# Nanobody substitutions against a Nocardioides sulfotransferase family protein

The target is a sulfotransferase family protein from Nocardioides; the sequence shown may be one domain of it.

Target sequence: MCPVMCFADRGFVFLSMPKAGSTALQKHFARHAMILFRQPPGMKHMSAVTFETVLAPWLERYGHPRSDYETMCLVRDPLERAMSWWRYRARPEAAGQPNWTGDLSFAEFADRLISGEVPLGTSSNFVTDAAGAVIVDRMYRYEHLEAATAWMAEQLGIAPPVLEPTNVSPARQGEMDAGTRARLEEHYARDLGLYESAL

Starting nanobody: QVQLQESGGGLVQPGGSLRLSCIASGRTSSILNIGWFRQVPGKERTFVSGINVRTDFAYYVNSVKGRFTISRDRAKNTVYLQMNSLKPEDTAVYYCAAYDRSLREYYWGQGTQVTVSS

Modelled complex:
Amino acid sequence: MCPVMCFADRGFVFLSMPKAGSTALQKHFARHAMILFRQPPGMKHMSAVTFETVLAPWLERYGHPRSDYETMCLVRDPLERAMSWWRYRARPEAAGQPNWTGDLSFAEFADRLISGEVPLGTSSNFVTDAAGAVIVDRMYRYEHLEAATAWMAEQLGIAPPVLEPTNVSPARQGEMDAGTRARLEEHYARDLGLYESAL
Amino acid sequence: QVQLQESGGGLVQPGGSLRLSCIASGRTSSILNIGWFRQVPGKERTFVSGINVRTDFAYYVNSVKGRFTISRDRAKNTVYLQMNSLKPEDTAVYYCAAYDRSLREYYWGQGTQVTVSS
């Protein structure tokens, strides 16, 4: 579970989008960060707007003007990101908690996403300001993790890490029927466009 | 202070093309992105396309993706919006906008009218 990692002293800040972060990033890069927020989830996954309005002014006060660094994040296929949340919230340990999905089919869960009942924000809201403009400098597709880590290693002056296989659970891929996919693609049209534009 | 000057609007038939230009001048060191918004009478301005001035990352609202292309000429400090396959629903006043990361506010141009009509 990857937090925001600040390397403003080395020219970049990594913003960690929920369900689009990688454990490999934290494992290999956290020791190089000048600031890292492990808790609570709102600080750990601070959005681009929160970074620009809260943390960036503070960094500037202490010698890191905004012009000296880039912000970056990973972006994930929004349907895969939604599926990841649904699987995660279906664990028996979460039974009885708000947002447990263990008794929901993916189709029923998708209805709740579309209606706005699920506390999983969109990729677009994570990277855009109120006017809708993208305010993150550099975005990599989740599947291009090796390119992202190569770029980060270069900024830090370290060798690119050897990425370990992620903790992969058996997929529930056959649980998204075509009708549900079509509804989610319409709902996430902006997020899909963002994902397709990422590196 | 940043000043933005748009040009390139006009009247065009459906399926036609226009190229908008935005010249940025003044103190641009704090600008994160430059882009385009559009406004239909009686509605709020909506985002169309933008480009990050450091990385040249270009981004678009879905309704224009594949039809519009944003680009920039760094030497002329100019951002372009090439608009192809224009539709009647693209009719609007188009505003150049520059987001200032230090102020967390936009500078705006005066707008240029684009009309797509038979």

All structures here are computed models, and every gain or loss in binding is a prediction, not a measurement. Residues are numbered sequentially along each chain shown, not by an antibody scheme.

1. With p.Thr55Leu + p.Arg101Leu in place, predicted binding fell sharply, and the starting design remained the template. In the template, the side chain of binder Thr55 (CDR2) hydrogen-bonded to the backbone of target Asp137, while binder Arg101 (CDR3) lay along target Arg66 despite the like charge. The variant could not be modelled reliably, so its contacts are unknown. Leucine cannot replace the hydrogen bond of Thr55, which may be part of the cost, but the pair does not show which change mattered.

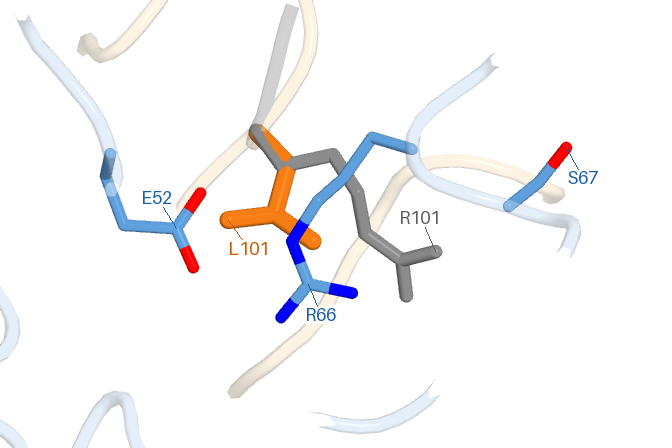
Close-up of p.Arg101Leu near target Glu52, Arg66 and Ser67, with the old side chain in gray, the new one in orange and the target's residues in blue. Here and below, any dashes link polar atoms that lie close in one sampled model; the discussion ignores those that don't recur across predictions.

2. Outcome of p.Tyr59Met: the substitution was predicted to destabilize the complex strongly, so the template did not change. Tyr59 (CDR2) packed against target Ala133 and Val134, and its side chain hydrogen-bonded to the backbone of Val134. No dependable model of the variant was obtained. Methionine is greasy but has neither an aromatic ring nor a hydroxyl, and losing one or both probably hurt.

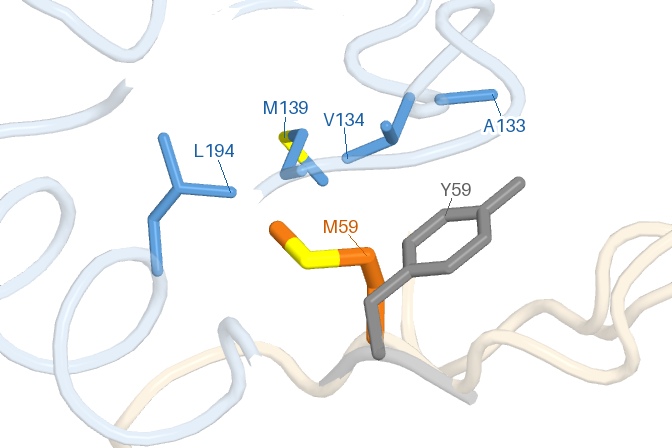
Close-up of p.Tyr59Met, laid onto the earlier design's pose, with target Ala133, Val134, Met139 and Leu194.

3. The verdict on p.Asn52Ile + p.Arg104His is unchanged predicted binding, and the template was kept. Asn52 (CDR2) had hydrogen-bonded to target Asp137; Ile52 gave that up but touched Val134 as well as Asp137. In CDR3, His104 kept a hydrogen bond to the backbone of target Glu52 but lost Arg104's contacts with Thr53 and Pro57. Elsewhere, binder Thr55 and Phe57 reached target Arg138 and Leu194. A gain at one position may have offset a loss at the other, though the pair alone cannot show it.

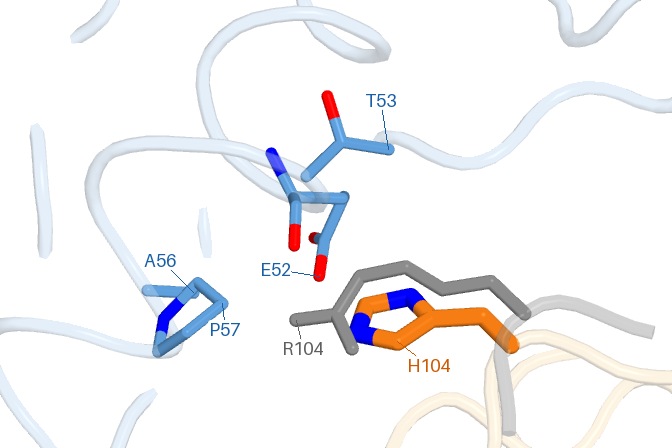
Close-up of p.Arg104His with target Glu52, Thr53, Ala56 and Pro57.

4. Looking at p.Asn52Ile, the predicted binding verdict is strongly favorable, and the variant became the new template. As in the pair, Ile52 exchanged a hydrogen bond to target Asp137 for packing on Val134 and Asp137. Binder Leu32, Thr55 and Phe57 gained contacts with Asp137, Arg138 and Leu194, while Arg54 and Arg104 each lost a hydrogen bond to the target's backbone. A nonpolar side chain probably suits the surface beside Val134 better than a polar one. Set against trial 3, this also suggests that His104 carried a cost.

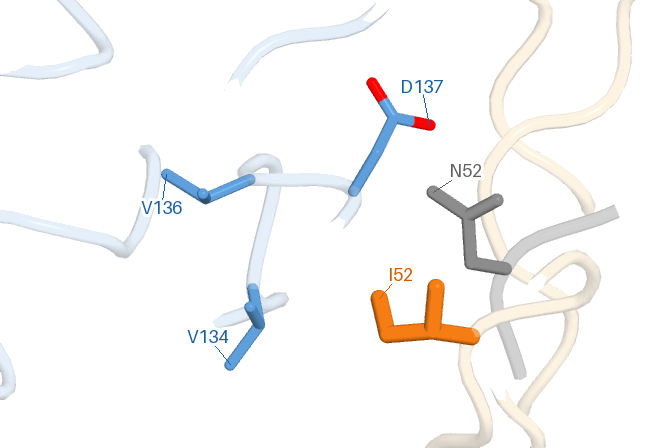
Close-up of p.Asn52Ile with target Val134, Val136 and Asp137.

5. Scoring of p.Ser102Arg + p.Arg104Asp against the target places it far below the template in predicted binding, so the template stayed as it was. Both residues are in CDR3. Ser102 had only marginal contact with target Arg66 and Ser67, whereas Arg104 formed a salt bridge with target Glu60. The variant's pose was too uncertain to read. Each substitution brings like charge toward like, Arg toward Arg66 and Asp toward Glu60, so repulsion is a plausible cause, with the shares unresolved.

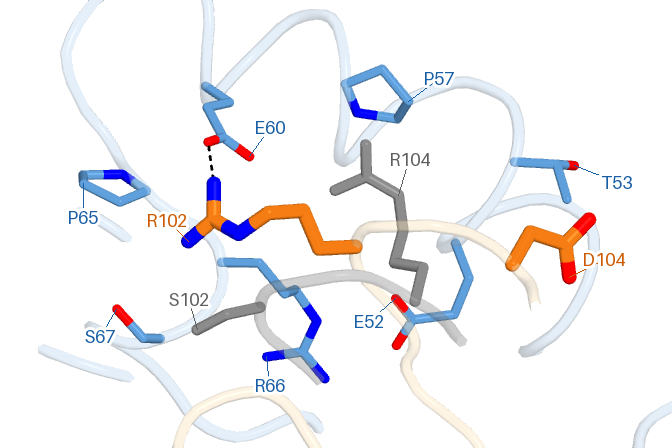
Close-up of p.Ser102Arg and p.Arg104Asp with target Glu52, Thr53, Pro57, Glu60, Pro65, Arg66 and Ser67.

6. With p.Phe57Arg in place, predicted binding rose, and the variant was carried forward as the template. Phe57 (CDR2) had packed on target Met139, Leu194, Ser197 and Ala198. Arg57 instead packed on Ser197 and Leu199, and its side chain hydrogen-bonded to the backbone of Ala198. Thr55 gained contact with Leu199 but lost its hydrogen bond to the backbone of Asp137. The new hydrogen bond probably outweighed the lost greasy contacts, even with target Arg141, a like charge, close by.

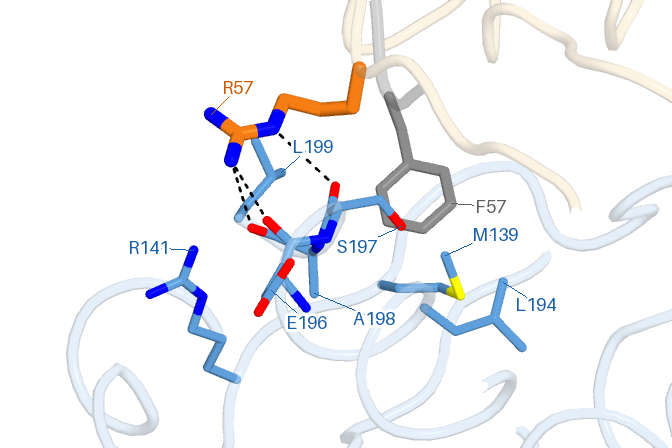
Close-up of p.Phe57Arg with target Met139, Arg141, Leu194, Glu196, Ser197, Ala198 and Leu199.

7. Outcome of p.Arg57His + p.Arg104Leu: the pair was predicted to destabilize the complex strongly, and the template was retained. It removed the Arg57 side chain that held the backbone of target Ala198, and the Arg104 side chain that packed on Glu52 and paired with Glu60. The model gave no trustworthy placement for the replacements. Leucine cannot form a salt bridge with Glu60, which probably contributed, but the effect of His57 cannot be separated.

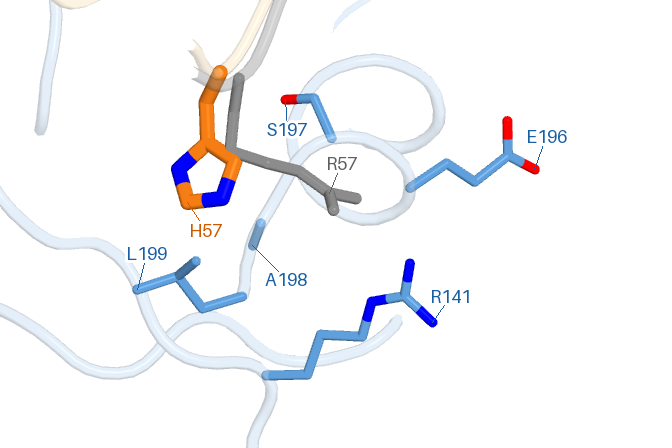
Close-up of p.Arg57His with target Arg141, Glu196, Ser197, Ala198 and Leu199.

8. The verdict on p.Arg54Phe is strongly reduced predicted binding, leaving the template in place. Arg54 (CDR2) packed on target Glu70 and Asp137 and formed a salt bridge with Glu70. Phe54 still packed on both residues but could not make the salt bridge. Around it, Arg57 lost its hydrogen bond to the backbone of Ala198, and Tyr59 lost contact with Ala133. The likeliest reason is the missing positive charge beside two acidic residues.

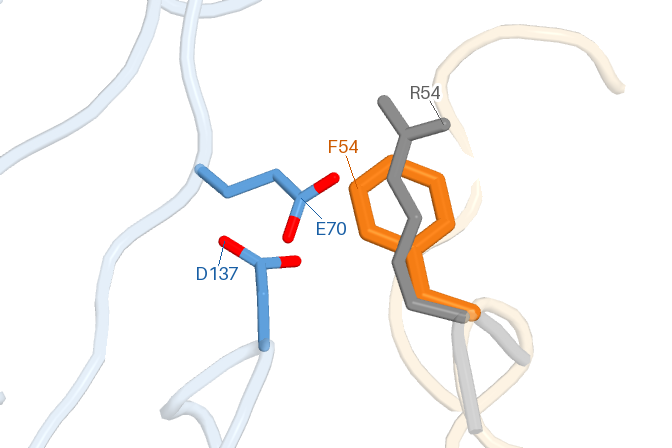
Close-up of p.Arg54Phe with target Glu70 and Asp137.

9. Looking at p.Tyr106Ser, the predicted binding verdict is unfavorable, and the template stood. Tyr106 (CDR3) hydrogen-bonded to target Asp129 and packed on Asp129, Ala131 and Ala133. Ser106 kept the hydrogen bond but none of the packing. Binder Phe37 gained contact with Ala133, while Phe47 and Tyr59 lost theirs. Serine is probably too small to fill the space left by the aromatic ring.

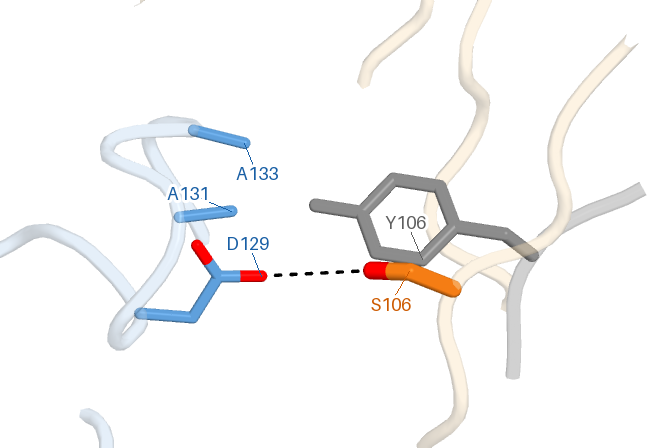
Close-up of p.Tyr106Ser with target Asp129, Ala131 and Ala133.

10. Scoring of p.Ser30Asn + p.Tyr59Phe against the target places it above the template in predicted binding, and the pair was carried forward. Residue 30 (CDR1) stayed at the fringe of target Ser67 before and after. Phe59 lost the hydrogen bond to the backbone of Val134 and the contact with Ala133, but packed on Met139, Leu194 and Ser197 as well as Val134. The backbone of binder Ala58 also gained a hydrogen bond to Ser197, while Tyr106 lost its contact with Ala133. An aromatic ring without a hydroxyl probably suits this largely nonpolar patch, though Asn30's share is untested.

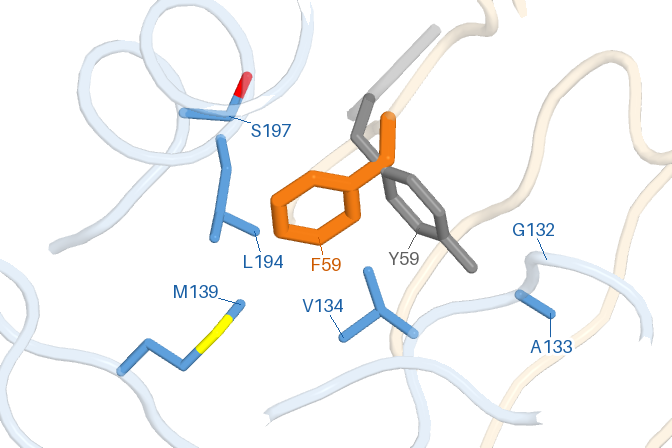
Close-up of p.Tyr59Phe with target Gly132, Ala133, Val134, Met139, Leu194 and Ser197.

11. With p.Arg57Tyr + p.Arg101Gly in place, predicted binding fell sharply, so the template was unchanged. Arg57 had hydrogen-bonded to the backbone of target Ser197 and Ala198 and packed on Leu199. Arg101 had packed on Arg66 and formed a salt bridge with Asp137. The variant's contacts could not be modelled with confidence. Glycine has no side chain to pair with Asp137, a probable part of the loss, but the contribution of Tyr57 remains open.

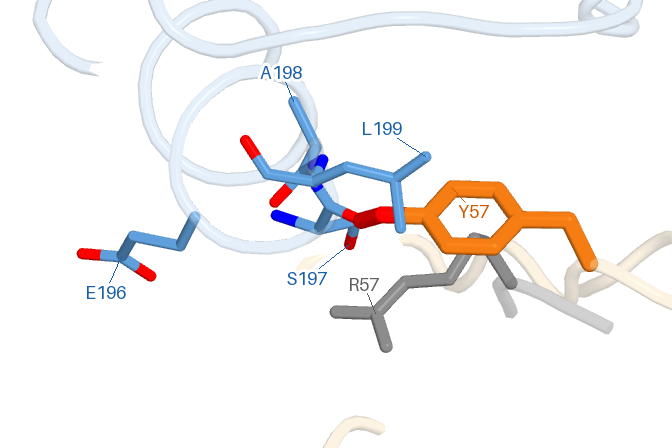
Close-up of p.Arg57Tyr with target Glu196, Ser197, Ala198 and Leu199.

12. Outcome of p.Phe59Trp + p.Arg104Tyr: the pair was predicted to destabilize the complex strongly, and the template remained. Trp59 kept target Val134 and Leu194 and gained Gly193, but lost Met139 and Ser197; the Ala58 backbone hydrogen bond to Ser197 also disappeared. Tyr104 packed on Glu52, Ala56 and Pro57 and hydrogen-bonded to Glu60, in place of Arg104's salt bridge there and its hydrogen bond to the backbone of Glu52. Tryptophan's bulk may fit less well than phenylalanine's, but the two changes cannot be judged apart.

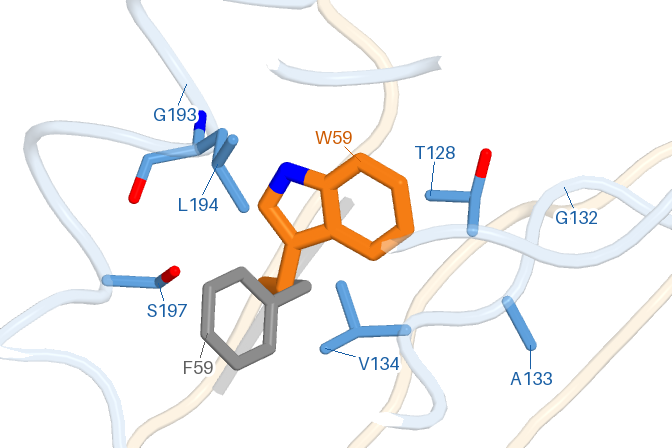
Close-up of p.Phe59Trp with target Thr128, Gly132, Ala133, Val134, Gly193, Leu194 and Ser197.

13. The verdict on p.Tyr106Phe is strongly reduced predicted binding, and the template was kept. Tyr106 hydrogen-bonded to target Asp129 and packed on Asp129 and Ala131. Phe106 has the ring but no hydroxyl, and its pose could not be resolved. Losing the hydrogen bond to Asp129 is the probable cause.

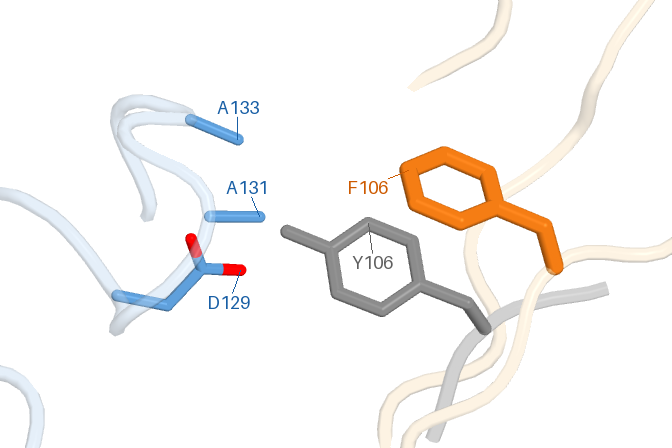
Close-up of p.Tyr106Phe with target Asp129, Ala131 and Ala133.

14. Looking at p.Asn33Ile, the predicted binding verdict is strongly unfavorable, so the template did not move. The side chain of Asn33 (CDR1) hydrogen-bonded to the backbone of target Val134. Isoleucine cannot make that bond, which probably explains the loss, although no reliable model of the variant exists to confirm it.

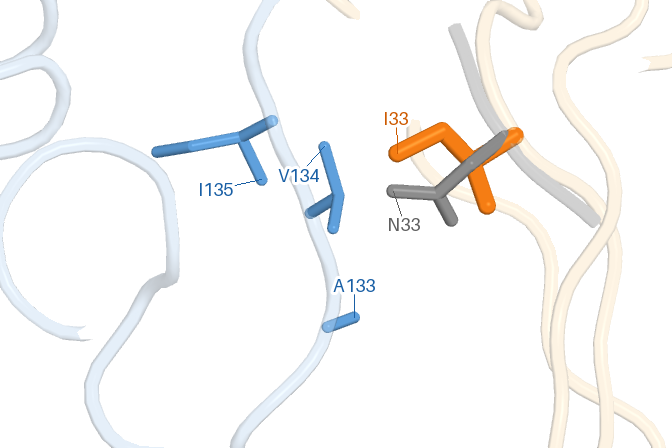
Close-up of p.Asn33Ile, laid onto the earlier design's pose, with target Ala133, Val134 and Ile135.

15. Scoring of p.Tyr99Thr against the target places it far below the template in predicted binding, and the template was retained. Tyr99 (CDR3) packed on target Ile135; Thr99 left it and only grazed Asp129. Leu32 also lost Asp137, and Arg104 lost both Pro57 and its salt bridge with Glu60. Threonine is probably too small to cover Ile135.

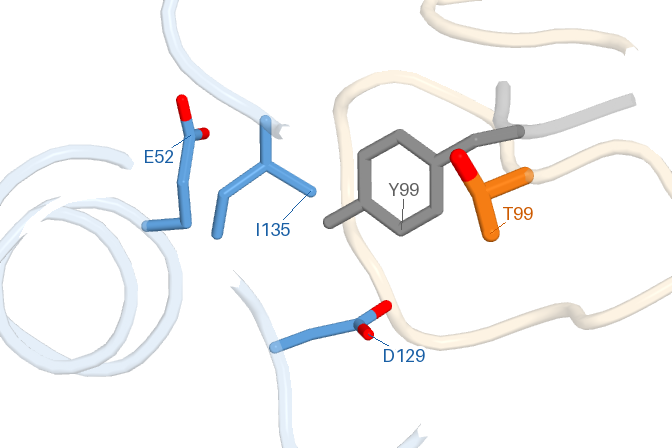
Close-up of p.Tyr99Thr with target Glu52, Asp129 and Ile135.

16. With p.Ile52Leu + p.Tyr99Trp in place, predicted binding rose, and the variant became the template. Leu52 kept target Val134 but gave up Asp137. Trp99 kept Ile135 and added Glu52, while Arg104 gained contact with Arg66. The larger aromatic surface of tryptophan may have helped, but no single substitution separates its effect from that of Leu52.

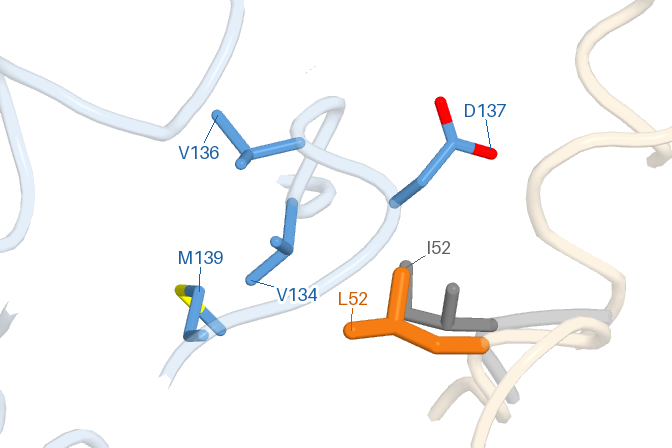
Close-up of p.Ile52Leu with target Val134, Val136, Asp137 and Met139.

This last template is the best design overall, with predicted binding far above that of the starting nanobody. It differs from the start by p.Ser30Asn + p.Asn52Leu + p.Phe57Arg + p.Tyr59Phe + p.Tyr99Trp.

Best design: QVQLQESGGGLVQPGGSLRLSCIASGRTSNILNIGWFRQVPGKERTFVSGILVRTDRAFYVNSVKGRFTISRDRAKNTVYLQMNSLKPEDTAVYYCAAWDRSLREYYWGQGTQVTVSS

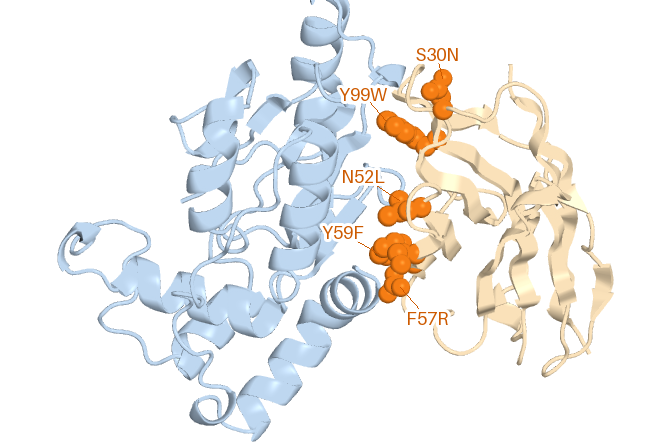
The whole final complex, with the target in pale blue, the binder in pale orange and the side chains that differ from the start as orange spheres.

What this target wants from a binder

The predictions favor a nonpolar side chain at binder residue 52, beside target Val134: isoleucine alone was far better than asparagine, and leucine also served, though it was tested only with Trp99. At residue 59 they favor phenylalanine against Val134, Met139 and Leu194. Methionine fared badly there in place of tyrosine, and tryptophan did so in a pair. Residue 99 needs a broad aromatic side chain over Ile135, not a small one.

Polar anchors matter as much. Asn33 should keep its hydrogen bond to the backbone of Val134, and Tyr106 needs both its ring and its hydroxyl at Ala131 and Asp129. Arg54 should stay positive to pair with Glu70. Arginine at residue 57 is favored for its hydrogen bonds to the backbone of Ser197 and Ala198; histidine and tyrosine lost ground there, but only in pairs.

Arg104, facing Glu52 and Glu60, is best left alone: every variant containing a replacement failed to improve on its template, though none was tested singly. The evidence for keeping Thr55 and Arg101 is weaker still, since they too changed only in pairs. The main things to avoid are acidic side chains near Glu52 and Glu60, loss of positive charge near Glu70, and small side chains where an aromatic ring covers the target.